The target, a pyocin S6 family toxin immunity protein from Pseudomonas, posed a problem of mixed chemistry. Its site combined aromatic strand residues with loops rich in acidic side chains and exposed backbone. A binder had to cover the hydrophobic patches without stranding those polar groups away from water.

Target sequence: MSKPNLPIPVEQPQNKEAISMFLWISGFLPGDNKDDSLKYELNVPREFERKVLDTLGWTDLENSPEGDWLLNTMQVQQIAKIVGESLPEDLDLFIGVTA

Starting design, an 81-residue minibinder: QSLREEVLEIVQEAMRLGRLLEGYGVEDHYRFFRKVIREIQQNPDVENEEEIEVEGMSLREAKETLKEMLEIYREMVKELQ

Computed backbone of the complex, before any changes:
């Protein structure tokens, strides 16, 4: 298993605020595990952004709820299908809008 | 505003400030913040919010703990500026 990769570390155009915002998924061990390091990470590619937002019931990045939000099992499975990537179902996965 | 909503607001703000404090010894707190978020979001239909527990604390006790942590974080951030 290769190291966890962000989907291609893209150098974002630094001059545009709308381009600097993106959906970020982060994964952590569940329960009372003392290991609190980041175990999984995915920057949602722009091409899937609309469909992922629809899964969450969010209108767009600018009007999304602030903070990090736990994905439920259904959302994880739906997002996995959208992005074409297997998401770890044995982790607590959070999603948020990041700049 | 329900107790759940109050706690979510406090914990998300604490998480935001904690990220500004990376390297200052607050990283162990992130696990607690994530557990608070998890317990609230996994219990959306629980009408008696006193039944929601995080780390052996009631949601109300967690709220007070988070308020104390948030106050500390705010002071630490002021010292960095």
């Amino acid at each position: 298993m290769s190291k966890p990769n962000l989907p291609i570390p893209v150098e974002q155009p630094q001059n545009k605020e709308a381009i600097s915002m993106f959906l970020w998924i982060s994964g952590f061990l569940p329960g009372d595990n003392k290991d609190d390091s980041l175990k999984y990470e995915l920057n949602v590619p722009r091409e899937f952004e609309r469909k992922v937002l629809d899964t969450l019931g969010w209108t767009d990045l600018e009007n999304s709820p602030e903070g990090d939000w736990l994905l439920n099992t259904m959302q994880v499975q739906q997002i996995a299908k959208i992005v074409g990537e297997s998401l770890p179902e044995d982790l607590d996965l959070f999603i948020g809008v990041t700049a | 505003q329900s107790l759940r909503e109050e706690v979510l607001e406090i914990v998300q703000e604490a998480m935001r400030l904690g990220r500004l404090l990376e390297g200052y010894g607050v990283e162990d707190h992130y696990r607690f913040f994530r557990k608070v978020i998890r317990e609230i979001q996994q219990n959306p239909d629980v009408e008696n919010e006193e039944e929601i527990e995080v780390e052996g604390m009631s949601l109300r006790e967690a709220k007070e703990t988070l308020k104390e942590m948030l106050e500390i974080y705010r002071e630490m951030v002021k010292e960095l500026q």

All structures and binding outcomes here were computed, and none was measured. Each design made two replacements in the current lead, initially the starting design, so neither replacement could be judged alone.

## Design 1: K35A and I37Y

On the binder's second helix, K35 formed a salt bridge with target D32, and I37 packed against target F94. With K35A and I37Y, the design was predicted to bind far more weakly, and no reliable pose emerged. Alanine could not keep the bridge, and tyrosine may have been too bulky.

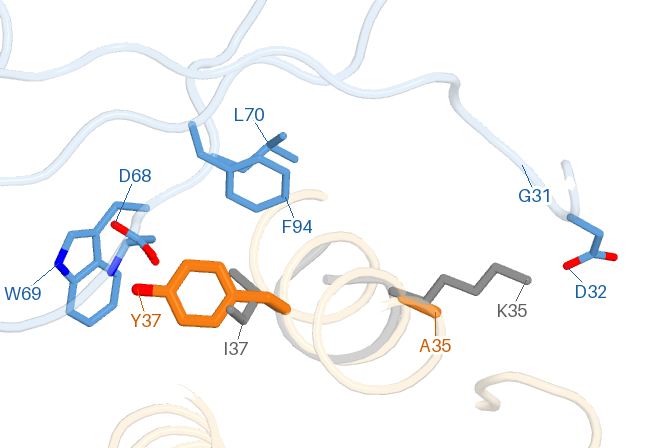
I37Y and K35A overlaid on the lead's pose near target D32, W69 and F94, with old side chains gray, new ones orange and target residues blue. These views use one predicted model apiece and draw its polar contacts as dashes; the text follows the consensus of the predictions, so the two can differ.

## Design 2: R19K and R34Y

R19, on the binder's first helix, paired with target D68. R34, on the second, lay against target F28 and F94 and hydrogen-bonded to the D36 backbone. R19K with R34Y was expected to hurt, and left the pose uncertain. Lysine kept the charge, but neither newcomer offered arginine's spread of hydrogen-bond donors.

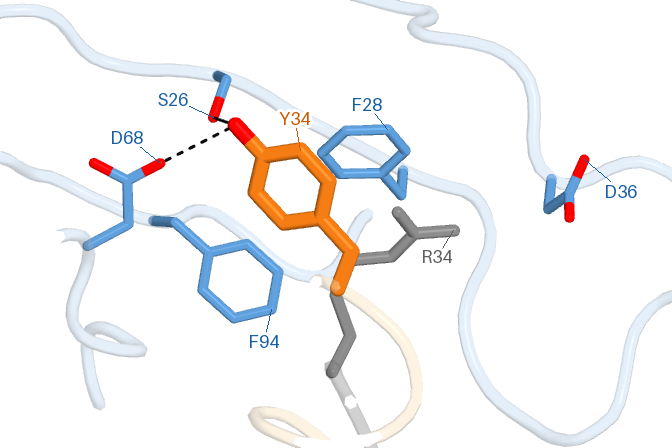
R34Y beside target F28, D36 and F94.

## Design 3: Y30K and I37T

Both replacements fell on the second helix, where Y30 had no consistent target contact and I37 touched target F94. Y30K with I37T was predicted to stabilize the complex, and this design became the current lead.

T37 still touched F94, while K30 found no lasting partner. The pose shifted, bringing binder M15 against target D68 and letting binder R31 pair with target D32 and hydrogen-bond to the N33 backbone. The gain may have come from this reseating.

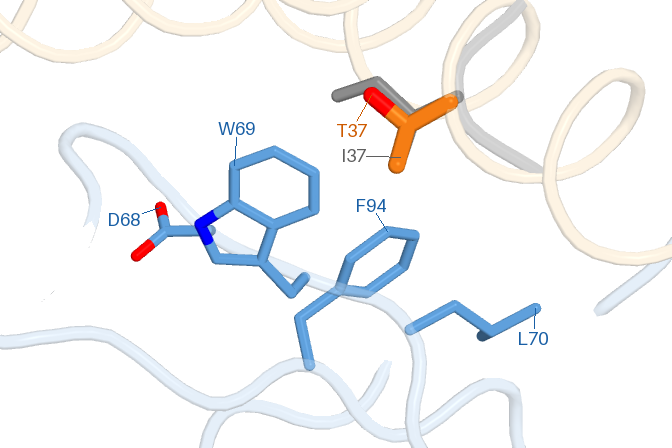
I37T among target D68, W69, L70 and F94.

## Design 4: R19Y and R31M

Binder R19 now bonded to both target D68 and the V97 backbone, while binder R31 engaged target D32, N33 and D36. The design carrying R19Y and R31M was expected to be a much weaker binder. It had no dependable pose, plausibly because two positive charges facing acidic loops were gone.

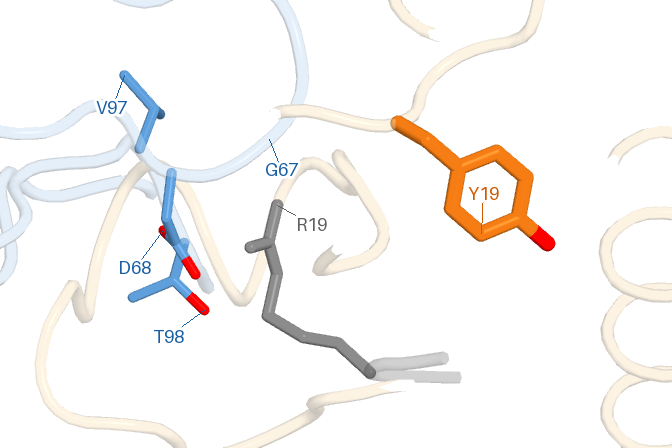
R19Y overlaid on the lead's pose near target D68 and V97.

## Design 5: Q12S and Q42I

Q12, on the first helix, touched target G67 and W69 and hydrogen-bonded to the D68 backbone. Q42, on the second, rested on target L70. Together, Q12S and Q42I were predicted to destabilize the complex greatly, and the binder could not be placed with confidence. Serine was perhaps too short to reach the loop.

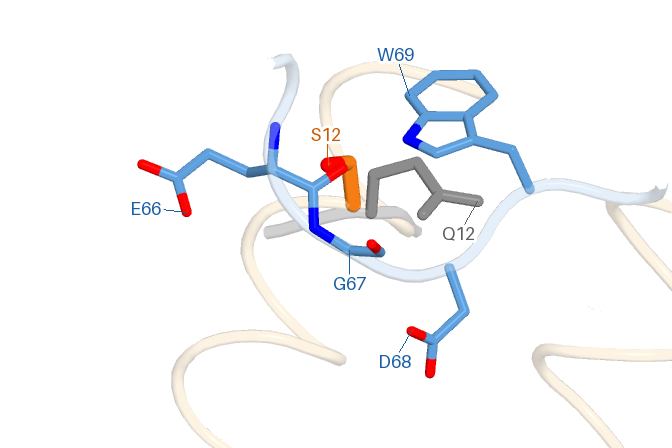
Q12S overlaid on the lead's pose near target G67, D68 and W69.

## Design 6: R19E and Q42H

R19E replaced the binder's link to target D68 and V97, and Q42H changed a contact with target L70. Much weaker binding was predicted, with no settled pose. Glutamate probably turned the attraction to D68 into repulsion.

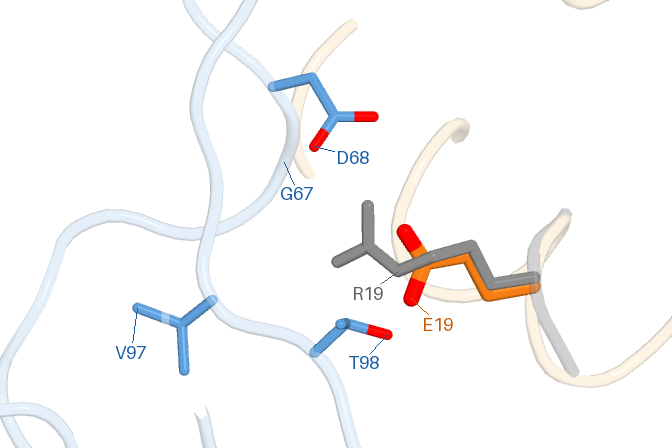
R19E overlaid on the lead's pose near target D68 and V97.

## Design 7: R38E and Q41L

On the second helix, R38 bridged to target D92 and Q41 hydrogen-bonded to the target L70 backbone; both also packed against L70. R38E with Q41L was expected to hurt badly, and gave no trustworthy pose. Glutamate would likely repel D92, and leucine's side chain could not hydrogen-bond.

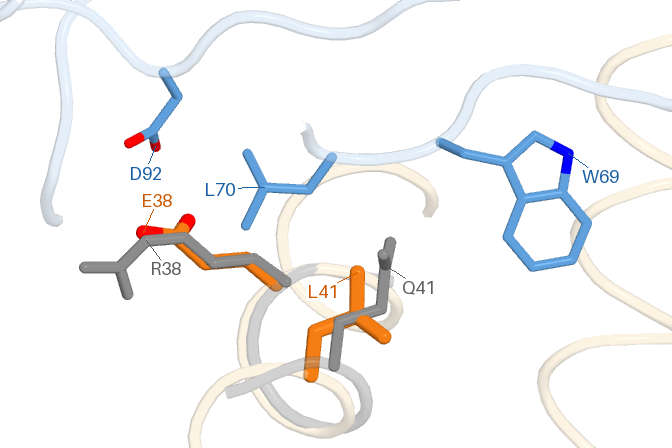
R38E and Q41L overlaid on the lead's pose near target W69, L70 and D92.

## Design 8: R16E and R34Y

R16, on the first helix, formed a salt bridge with target E66, and binder R34 contacted target F28, F94 and D36. Combining R16E with R34Y gave a design predicted to bind far more weakly. Its pose was unresolved. R34Y had now accompanied two losses, though repulsion from E66 could also explain this one.

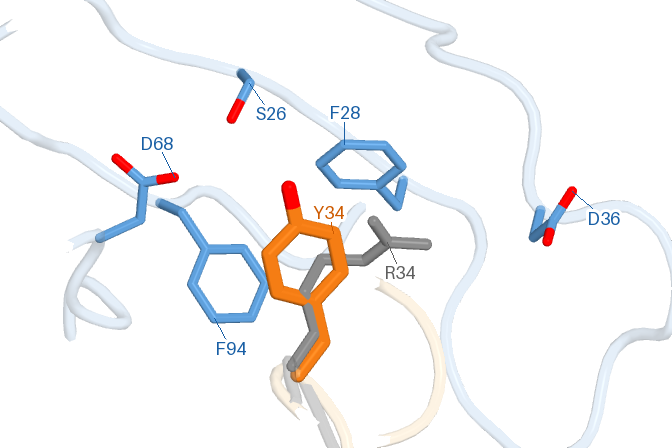
R34Y overlaid on the lead's pose near target F28, D36 and F94.

## Design 9: L8A and Q12E

Binder L8 and Q12, one helical turn apart, both touched target W69, and Q12 also bonded to the target D68 backbone. L8A with Q12E was predicted to destabilize the complex severely, leaving no clear pose. Alanine presumably covered less of the tryptophan, while glutamate brought negative charge to an acidic loop.

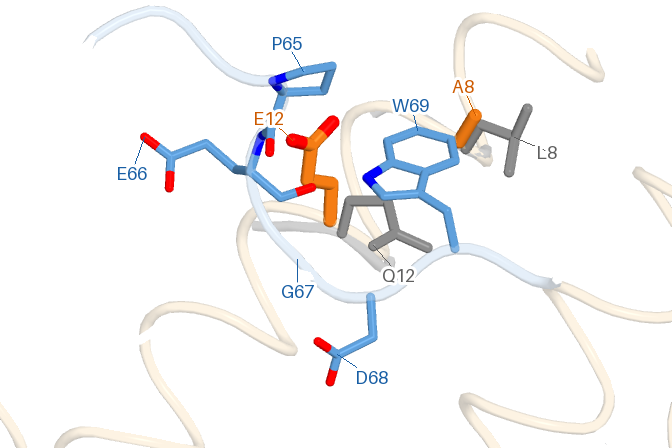
Q12E and L8A overlaid on the lead's pose near target E66, D68 and W69.

## Design 10: Q12N and M15A

Q12N and M15A shortened two first-helix residues that contacted target G67 and D68. The result was expected to be a weaker binder, and its placement was uncertain. The smaller side chains may have left the loop poorly covered.

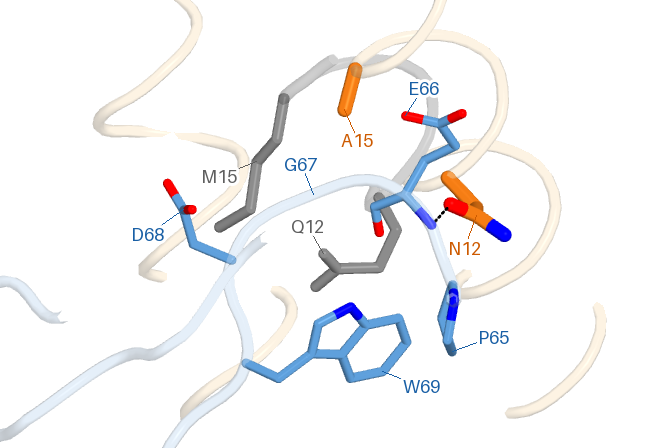
Q12N and M15A beside target G67, D68 and W69.

## Design 11: R34Q and Q41R

R34Q altered the binder residue lying on target F28 and F94, and Q41R the one bonded to the target L70 backbone. Although net charge was unchanged, the pair was expected to hurt greatly. No reliable pose was found, suggesting that where an arginine sat mattered more than total charge.

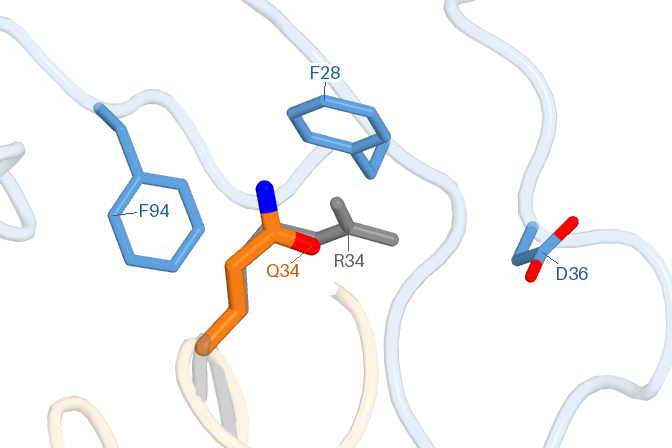
R34Q overlaid on the lead's pose near target F28, D36 and F94.

## Design 12: R31L and Q42D

Binder R31 reached target D32, N33 and D36, while binder Q42 touched target L70. With R31L and Q42D, the prediction was for far weaker binding and no definite pose. Leucine, like methionine earlier, could not supply arginine's polar bonds, and aspartate probably suited L70 poorly.

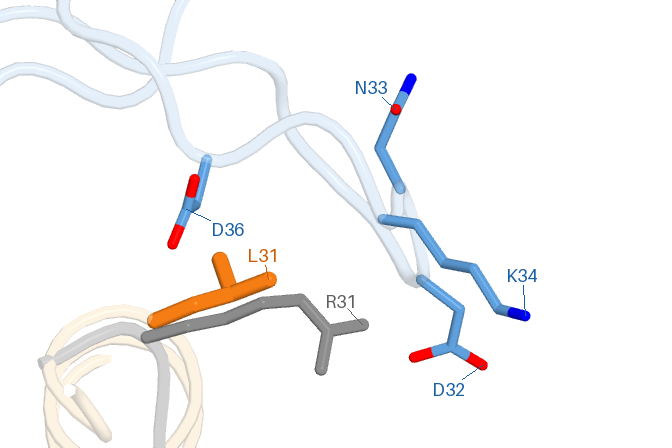
R31L beside target D32, N33 and D36.

## Design 13: R19Q and R34V

R19Q changed the binder's partner for target D68, and R34V its contact with target F28, F94 and D36. The design was expected to be a far weaker binder, without a convincing pose. Glutamine could not form a salt bridge, and valine likely lacked the reach to span both rings.

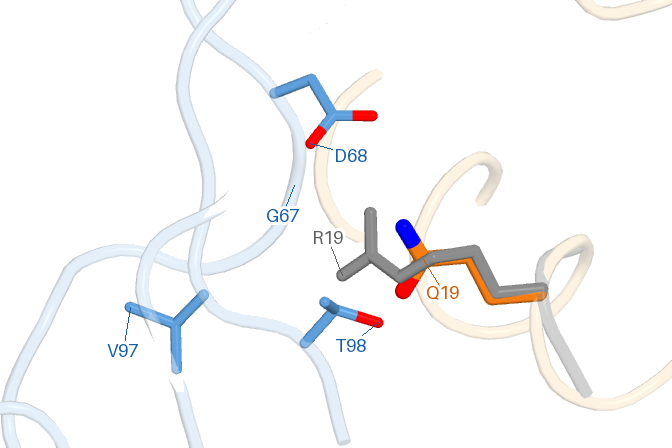
R19Q overlaid on the lead's pose near target D68 and V97.

## Design 14: Q12F and K35H

Binder Q12 contacted target G67, D68 and W69, and binder K35 paired with target D32. Q12F with K35H was predicted to destabilize the complex.

In a shifted pose, F12 packed against target E66, G67 and W69, H35 hydrogen-bonded to the target G31 backbone, and binder R38 also touched G31. However, the old bonds to D68 from position 12 and to D32 from position 35 disappeared. So did binder R16's packing on E66 and the backbone bonds made by binder R19 and R31. The new contacts apparently did not repay these losses.

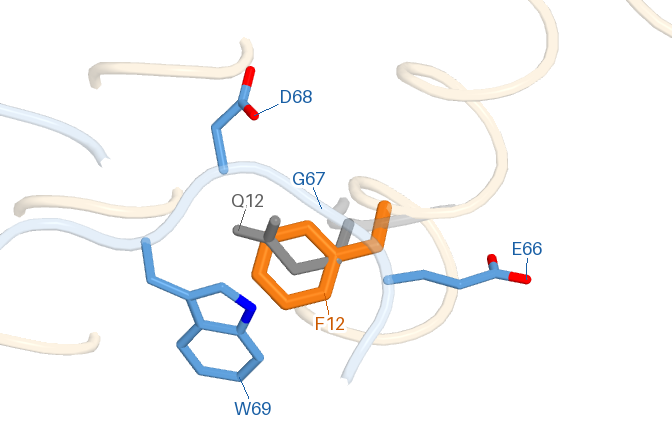
Q12F beside target E66, G67, D68 and W69.

## Design 15: R34E and Q42E

R34E and Q42E introduced acids where the binder had touched target F28, F94 and D36, and target L70, respectively. They were expected to hurt severely, and the pose was undetermined. Added negative charge probably clashed with the acidic site.

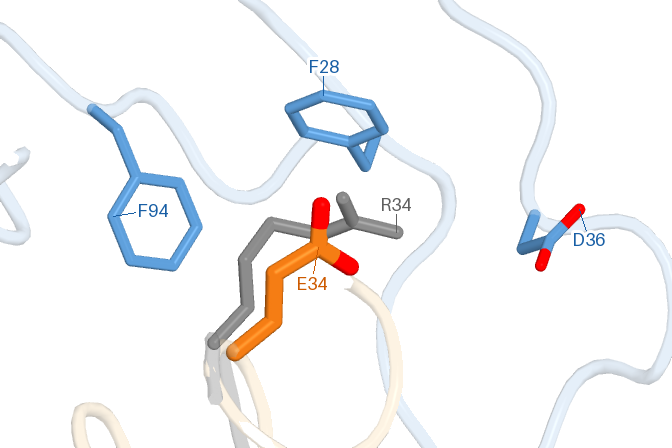
R34E overlaid on the lead's pose near target F28, D36 and F94.

## Design 16: R34W and R38E

R34W changed the binder residue against target F28 and F94, and R38E the one paired with target D92. Binding was predicted to be much weaker, with no credible pose. Any aromatic packing by tryptophan seemingly could not offset losing two arginines and setting an acid near D92.

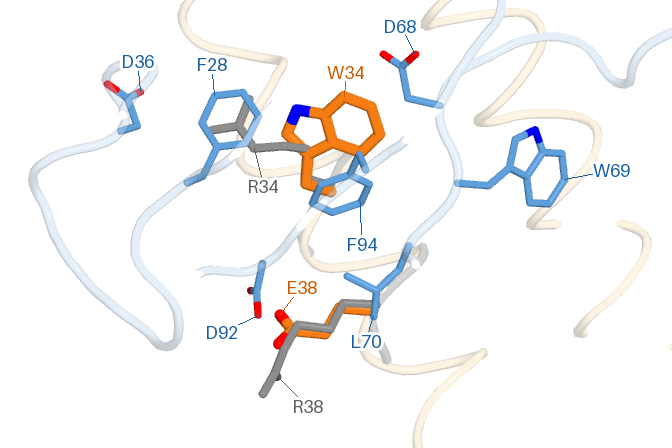
R34W and R38E overlaid on the lead's pose near target F28, D92 and F94.

## Design 17: M15W and D45E

M15, on the first helix, lay against target G67 and D68, while D45, in a binder loop, had no regular target contact. With M15W and D45E, the design was predicted to bind far more tightly and became the current lead.

W15 covered target E66, G67 and D68, whereas E45 still had no steady partner. As the pose shifted, binder R19 paired with target E66 and binder R31 with target D36, and binder E13 no longer sat close to the like charge of E66. Binder Q12 exchanged its G67 contact and D68 hydrogen bond for packing on E66. Tryptophan's broad ring lying over the glycine-containing loop was the likelier cause, though it was never tested alone.

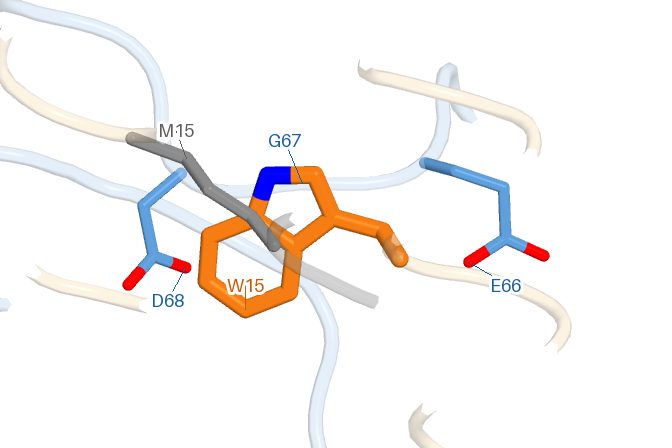
M15W beside target E66, G67 and D68.

## What the target asked of a binder

The best design overall was design 17, which carried Y30K, I37T, M15W and D45E and was expected to be a much stronger binder than the start.

Final sequence: QSLREEVLEIVQEAWRLGRLLEGYGVEDHKRFFRKVTREIQQNPEVENEEEIEVEGMSLREAKETLKEMLEIYREMVKELQ

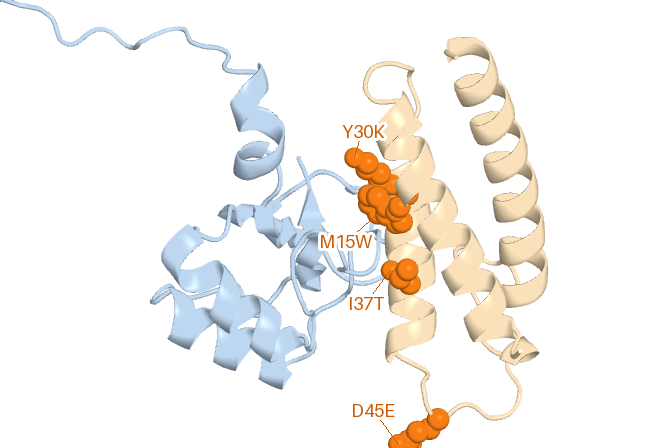
The final complex, with the target pale blue, the binder pale orange and side chains differing from the start as orange spheres.

The predictions favored arginines facing the target's acids. In the final model, binder R19 paired with E66, R31 with D36, R34 with D68 and R38 with D92. Arginine also supplied packing surface: R16 against target E66, R34 against F28 and F94, and R38 against L70 and F94.

Along the target loop from E66 to L70, they favored broad coverage with some backbone hydrogen bonding. Binder L8 and Q12 covered W69, and a large aromatic at position 15 covered E66 through D68. Small, polar T37 bonded to the D68 backbone, Q41 bonded to the L70 backbone, and Q42 packed against L70.

The predictions disfavored adding acids at the interface, shortening the first helix's contact residues and giving up arginines, even for aromatics. Because every replacement came with a partner, these preferences were firmer as patterns than as verdicts on single residues.